# Interface mutations in a minibinder against a deazaflavin-dependent oxidoreductase

An isoleucine, gripped by aromatic and polar side chains of the starting binder, marks the site examined here. It belongs to a deazaflavin-dependent oxidoreductase of the nitroreductase family from Streptosporangiales, the target of a 90-residue minibinder. All structures and outcomes below come from computational prediction, and none from measurement.

Target sequence: MTSADLPPRLARMSRVPARLLSWGVPMGPLRLLRTTGRRSGLLRTAPVALLKFDGREWLVSPFGDTHWVHNVRADGRAEVGRGRRFRRVRLTEVTGGREQAVLRAYRRKFGIVPFVRDTFDARPDAPRPVFLIDPPS

Starting binder sequence: MTEEERKLAEHLRAFAGLLTELLAIFPVPPEEGERRLKKLMRKYERYKREVRESGVPLPEDFKFMMKQFEGTMEYLARRYAAERRRRARQ

Folding the sequences together gives this model.
């Protein structure tokens, strides 16, 4: 797979929110997620939406196995924040009934945005990894 | 940083404020939500005019984000209109 295979819409979607968040602009539930590539050691920064659900905080990758998902699967330690305000977290992937409940909550809360809604509706069964956010271990 | 980059940054920050307002409408009951949405639509039209008059070119990803903001407002407006029609039939 070459870099030309990356979805242009996904890359396009992420640059503006990431820039605003790097400046520290509050954007509702949006945050920057910092992860580190296991092999490369490269720091990756991506915008994510924090979902509060069932008394916990969650992250979902609505676009599937993105770079940050691969990094988190290799090492669940990450940082979440904006501007200069970042906190360390531990991300644990969740599957099964809890995963499905979180995905329904995510679609319900963020599906008002056309891009999110259309993505979910076009591929209702596509894998969308779900992670629980905990304090660092 | 160039003056154009500085102006673009200000436009982006103002847009983030509009986005925060839109998100705040979401839990509000429909009658108040509709009132707030109409006010927000007027703010957005003024914002667009200010951006246009600045002459600063907008990056494509910013235009895409503006399209998503617009589509979200349109979705809410349709939902509020449908609620009004439903209530009028009762």
């Amino acid at each position: 797979m070459t870099s030309a295979d990356l979805p242009p819409r996904l890359a396009r979607m992420s640059r503006v929110p990431a820039r605003l968040l790097s400046w520290g602009v509050p954007m509702g539930p949006l945050r920057l997620l910092r992860t580190t590539g296991r092999r490369s050691g490269l720091l990756r920064t991506a915008p994510v939406a924090l979902l509060k659900f069932d008394g916990r905080e969650w992250l979902v990758s609505p676009f599937g196995d993105t770079h940050w998902v691969h990094n988190v699967r290799a090492d669940g330690r990450a940082e979440v924040g904006r501007g200069r305000r970042f906190r360390r977290v531990r991300l644990t992937e969740v599957t099964g009934g809890r995963e499905q409940a979180v995905l329904r909550a995510y679609r319900r809360k963020f599906g008002i945005v056309p891009f999110v809604r259309d993505t979910f509706d076009a591929r209702p069964d596509a894998p969308r990894p779900v992670f629980l956010i905990d304090p660092p271990s | 940083m160039t003056e154009e980059e500085r102006k673009l940054a200000e436009h982006l920050r103002a847009f983030a404020g509009l986005l925060t307002e839109l998100l705040a409408i979401f839990p509000v009951p429909p009658e108040e939500g509709e009132r707030r949405l109409k006010k927000l639509m007027r703010k957005y039209e003024r914002y667009k005019r200010e951006v246009r008059e600045s002459g600063v070119p907008l990056p494509e990803d910013f235009k895409f984000m503006m399209k998503q903001f617009e589509g979200t407002m349109e979705y809410l407006a349709r939902r509020y209109a449908a609620e009004r029609r439903r209530r009028a039939r009762q």

On binder helix 1, A9 and L12 lie against target W23, A16 meets target V25, and F26 meets the isoleucine, target I112. On helix 3, D61, F62 and M65 gather around target V16, F64 and Q68 reach target F115, and T72 and Y75 flank target I112. Each candidate is built on the running best, initially this design, and compared with it.

## M65R

M65R is worth a look, because it is predicted to impair binding severely. Binder M65, on helix 3, rests against target V16 and P17, whereas the arginine candidate has no reliable placement on the target. A charged group is probably costly to bury against these nonpolar residues.

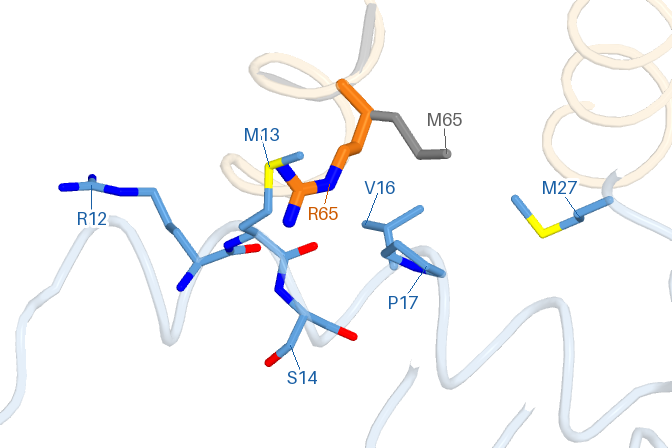
M65R laid onto the earlier pose, with the old side chain gray, the new one orange, and target residues including M13, V16 and P17 blue. Only one of the repeated predictions is pictured each time, with dashes for its possible hydrogen bonds; the description keeps to bonds found in a majority of the models.

## M65V

In terms of predicted binding, M65V makes the binder inferior to the running best. Valine keeps the position hydrophobic, yet the binding mode is again uncertain. Its short, beta-branched side chain may fail to reach target V16 and P17 as methionine does, and it is less favorable in a helix.

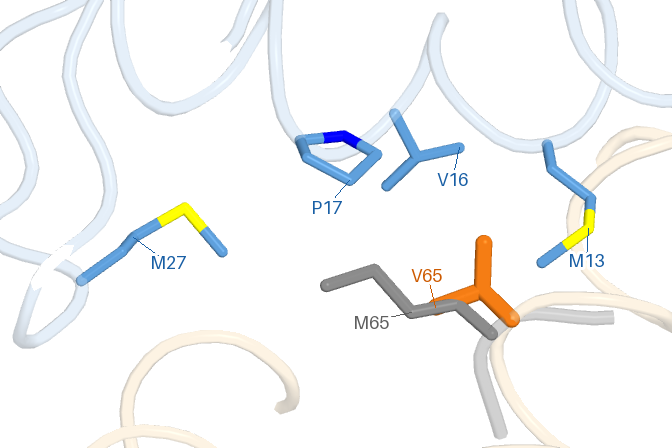
M65V beside target M13, V16, P17 and M27.

## L12V

After L12V, the binder is expected to bind more loosely. L12 on helix 1 lies against target W23, and with valine no dependable pose emerges. Leucine's longer reach plausibly helps it cover the broad indole ring.

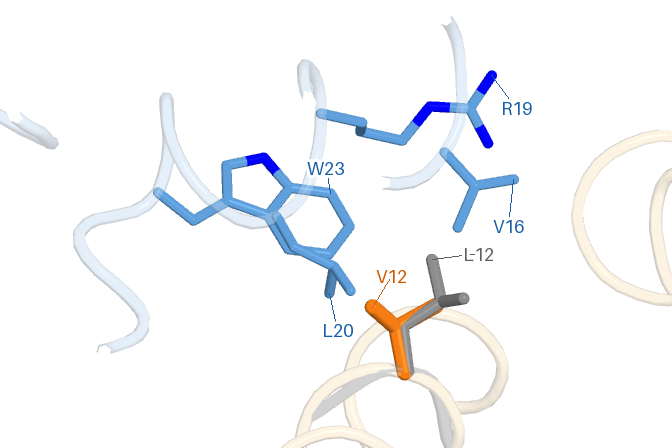
L12V laid onto the earlier pose, near target V16, R19, L20 and W23.

## F64Y

With F64Y, the modelled complex seems more loosely bound. F64 on helix 3 sits among target R9, M13 and F115, while the tyrosine candidate cannot be positioned with confidence. The only addition is a hydroxyl, which may crowd the site or shed water without finding a hydrogen-bond partner.

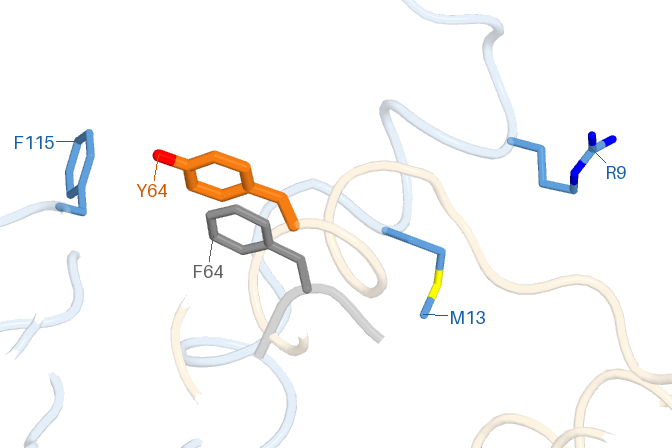
F64Y with target R9, M13 and F115.

## L23F

The L23F substitution enhances predicted affinity for the target. L23 on helix 1 only grazes the target loop at M27, G28 and P29, but phenylalanine settles against target P29 and F110. Binder T20 also gains a hydrogen bond to the target G28 backbone. The larger ring appears to bridge a gap, with proline and phenylalanine both suitable partners for an aromatic face. This candidate becomes the running best.

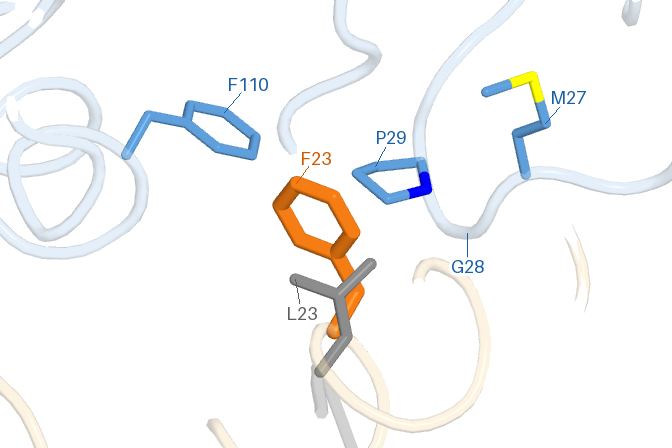
L23F with target M27, G28, P29 and F110.

## A16V

A16V merits attention, because it impairs computed binding. In the running best, A16 on helix 1 skims target L20 and V25 through M27. Valine engages target V25 and binder F23 picks up target G28, but the T20 hydrogen bond to that glycine disappears. Binder F23 and F26 also lose target F110 and K109, respectively. Extra bulk may lever the helix out of position.

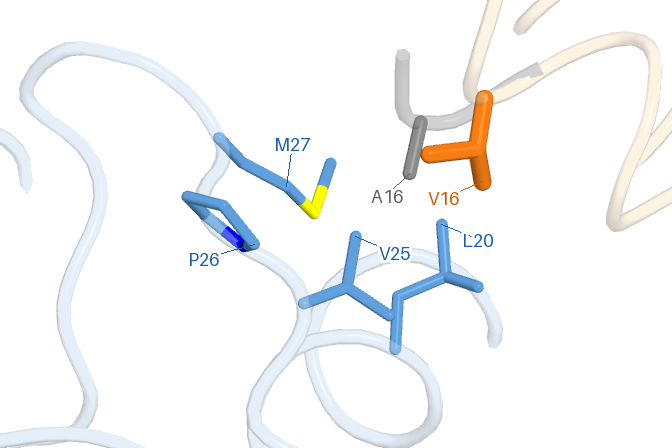
A16V facing target L20, V25, P26 and M27.

## A16M/T72V/Y75Q

For binding the target, A16M/T72V/Y75Q is predicted to be inferior to the running best. Binder M16 reaches target V16, R19, L20 and W23, and the pose shifts. On helix 3, V72 adds target V113, while Q75 keeps target I112 but loses R117. Despite new contacts with target M27, binder F23 leaves target P29 and F110, and binder T20 loses its bond to target G28. The shift may trade away the more useful contacts, although no single mutation can be blamed.

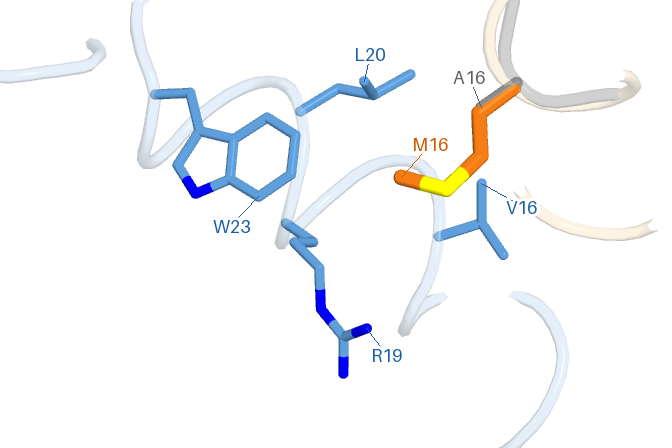
A16M with target V16, R19, L20 and W23, the old binder laid onto the new pose.

## F64P

After F64P, the binder likely binds far more loosely, according to the prediction. The ring that meets target R9, M13 and F115 is gone, and no trustworthy pose remains. Proline also lacks the backbone amide hydrogen that a helix relies on, so it may distort helix 3.

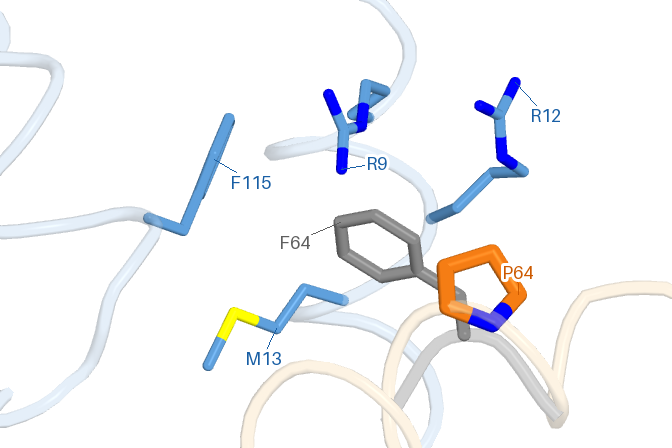
F64P laid onto the earlier pose, near target R9, R12, M13 and F115.

## A16S/T20D/L76Y

With A16S/T20D/L76Y, the computed complex seems less tightly bound. Binder T20 hydrogen-bonds to the backbone of target P26 and G28, a role now divided between S16 and D20. Binder Y76 touches target I112, as the leucine does. Contacts appear with target M27 and R108, but binder F26 loses target I112, and binder D61 loses target R12 and its salt bridge to target R15. These losses may outweigh the gains, though their source is unresolved.

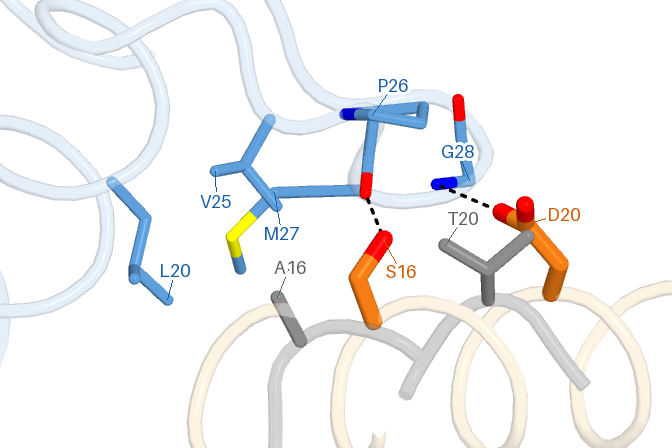
A16S and T20D alongside target L20 and V25 through G28.

## L12Y/G71M/Y75M

The L12Y/G71M/Y75M combination sharply reduces predicted affinity. Binder Y12 retains target L20 and W23 and adds a hydrogen bond to target R19. On helix 3, both methionines lean on target P114, and M75 keeps target I112 and R117. The contacts look richer and do not explain the decline.

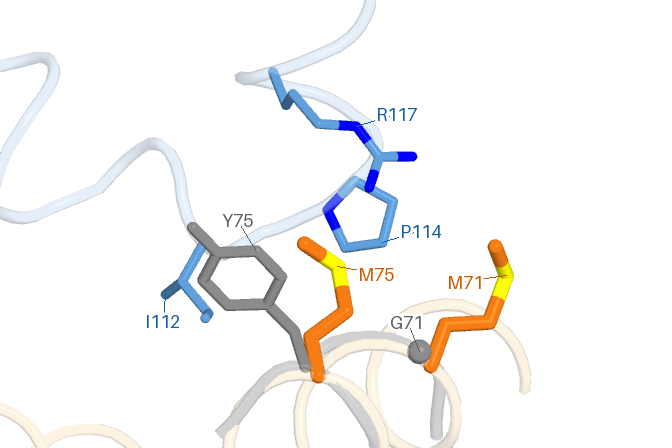
Y75M and G71M with target I112, P114 and R117.

## F23V

F23V is of interest, because it greatly impairs modelled binding. Binder F23 spans target P29 and F110, whereas valine only brushes target G28. The bond from binder T20 to that glycine is lost, as are the contacts of binder F26 with target K109 and binder Y75 with target R117. Together with the leucine comparison, this suggests that a large ring here seats the surrounding interface.

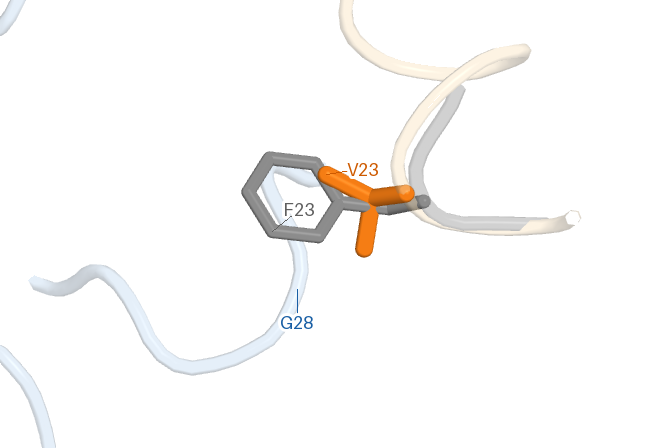
F23V near target G28, the old binder laid onto the new pose.

## T72S

In terms of predicted binding, T72S makes the binder far superior to the running best. On helix 3, serine keeps threonine's contact with target I112 and adds a hydrogen bond to its backbone. On helix 1, L19, L22 and F23 gain target M27, I112 and K109, respectively. Removing a methyl group plausibly lets the hydroxyl turn toward the backbone and both helices settle closer. T72S is carried forward with L23F.

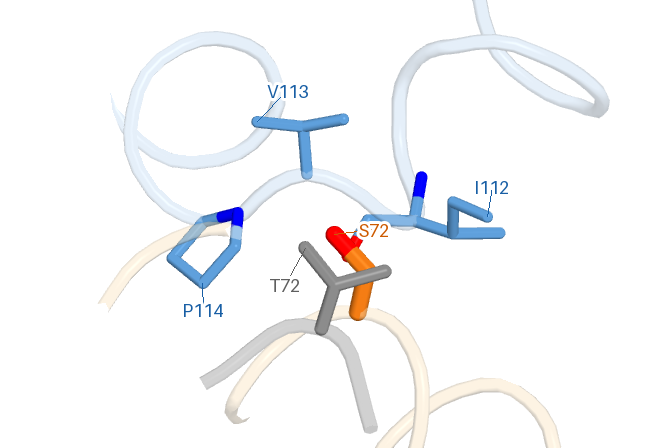
T72S beside target I112, V113 and P114.

## F26W/D61W/S72F

After F26W/D61W/S72F, the binder is expected to bind much more loosely, and its placement becomes uncertain. D61W removes the charge that pairs with target R15, S72F removes the hydroxyl bonded to target I112, and F26W enlarges a ring already against target K109 and I112. Lost polar interactions and crowding could both contribute.

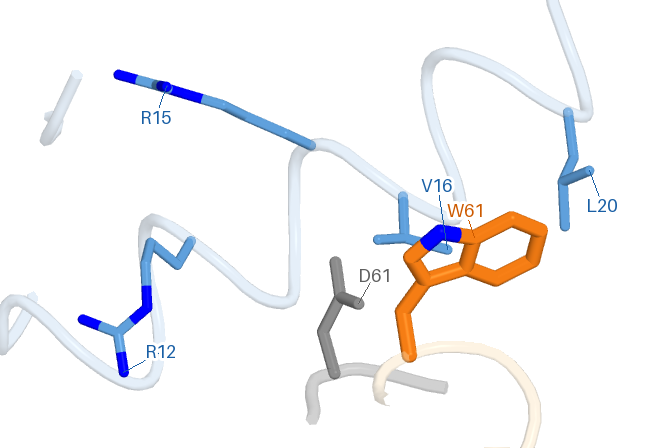
D61W with target R12, R15, V16 and L20.

## A16W/G71M/S72Q

With A16W/G71M/S72Q, the modelled complex seems far more loosely bound. In the running best, binder A16 lies near target V25 through M27, G71 near target P114, and S72 against target I112. Enlarging all of them leaves no convincing pose, perhaps because these small residues sit where the two proteins approach closely.

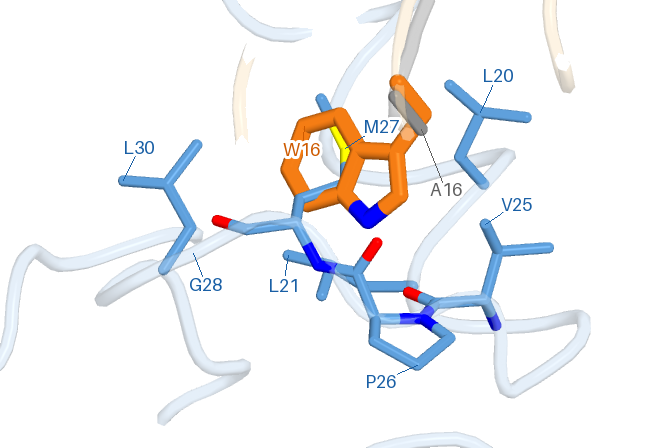
A16W laid onto the earlier pose, among target L20, L21, V25 through G28, and L30.

## L12I/F62L/M65S

The L12I/F62L/M65S mutations reduce computed affinity. Binder I12 still meets target L20, and binder position 62 remains marginal to target V16. The clearest change is at binder position 65, where serine gives up methionine's packing against target V16, P17 and M27. Binder R13 and F23 also lose target V25 and K109, respectively. Reduced hydrophobic coverage is a reasonable explanation, although M65S is not tested alone.

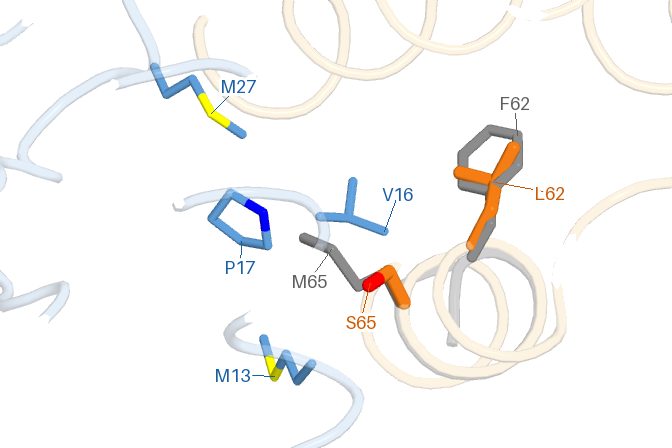
M65S and F62L with target M13, V16, P17 and M27.

## A16I/L19F/Q68K

A16I/L19F/Q68K deserves a look, because it is predicted to weaken binding greatly. No pose can be assigned reliably. Binder Q68 otherwise lies on target P114 and hydrogen-bonds to the F115 backbone, an arrangement that charged lysine may not reproduce. The two helix 1 mutations also add bulk near target M27, so the cause remains open.

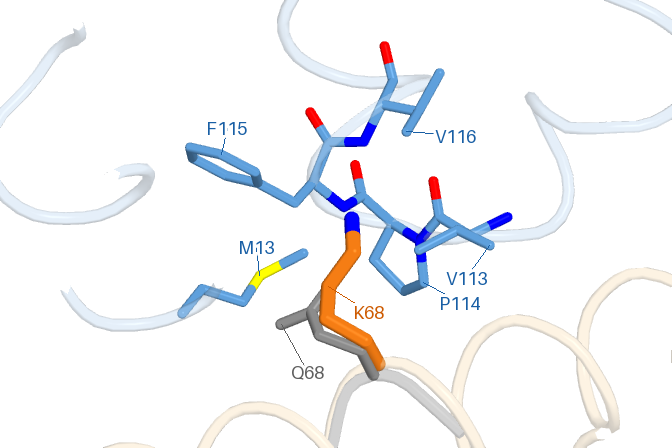
Q68K laid onto the earlier pose, near target M13 and V113 through V116.

## R13V/F26L/M65L

For binding the target, R13V/F26L/M65L is predicted to be superior to the running best. Binder V13 keeps target V25, and binder L26 keeps target K109 and I112. Binder L65 holds target V16 and P17 while exchanging M27 for M13. Binder A16 now rests on target M27, and binder F62 takes over from D61 against target V16. Aliphatic side chains may fit these surfaces more neatly, but the credit belongs to the set, and all three are carried forward.

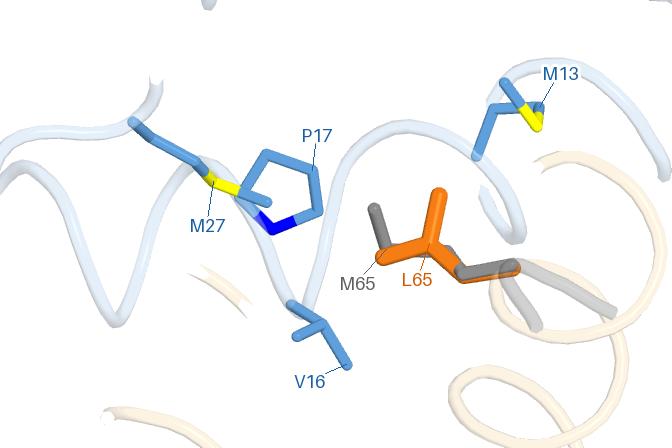
M65L beside target M13, V16, P17 and M27.

## V13I/A16G/K67E

After V13I/A16G/K67E, the binder is expected to bind less tightly. On helix 1, I13 makes only glancing contact with target V25, and G16 lacks the methyl group that rests on target M27. Binder position 67 has no consistent partner before or after, while binder L65 and Q68 both lose target M13. Looser packing and glycine's flexibility may each play a part. The running best is retained.

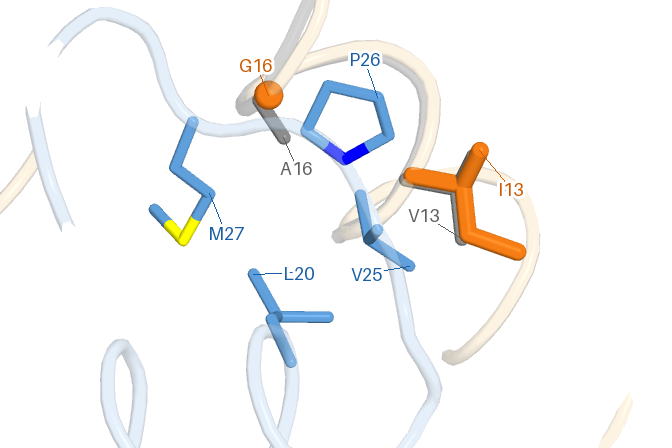
A16G and V13I facing target L20, V25, P26 and M27.

## R13V/L23F/F26L/M65L/T72S

The best design overall carries these five mutations. It is predicted to bind far better than the starting design, with a confidently modelled interface.

Final binder sequence: MTEEERKLAEHLVAFAGLLTELFAILPVPPEEGERRLKKLMRKYERYKREVRESGVPLPEDFKFLMKQFEGSMEYLARRYAAERRRRARQ

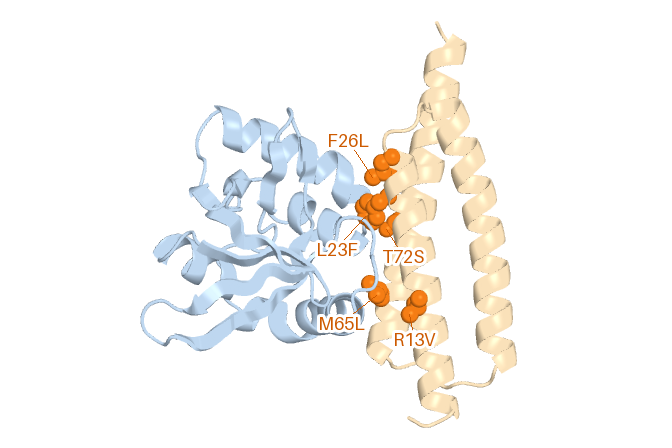
The final complex, with the target pale blue, the binder pale orange and side chains that differ from the start as orange spheres.

The predictions favor hydrophobic packing from both binder helices, supported by hydrogen bonds to the target backbone. On helix 1, they prefer phenylalanine at position 23 against target P29, F110 and I112, leucine at 12 against target L20, and alanine at 16 beside target M27. Aliphatic residues at binder positions 13, 19, 22 and 26 complete this face, and T20 bonds to target G28.

On helix 3, they favor a small hydroxyl side chain at 72, where serine bonds to target I112, along with phenylalanine at 64 and leucine or methionine at 65 over target M13, V16 and P17. The best design also keeps Q68 bonded to target F115, D61 paired with target R15, and Y75 against target I112 and R117, although these are varied only in combinations.

The predictions disfavor charged or short side chains at binder position 65, tyrosine or proline at 64, and valine at 12 or 23. Every candidate that replaces A16 or enlarges S72 also fares worse, mostly with other mutations present. Added bulk appears useful where it fills a gap without displacing the contacts already made.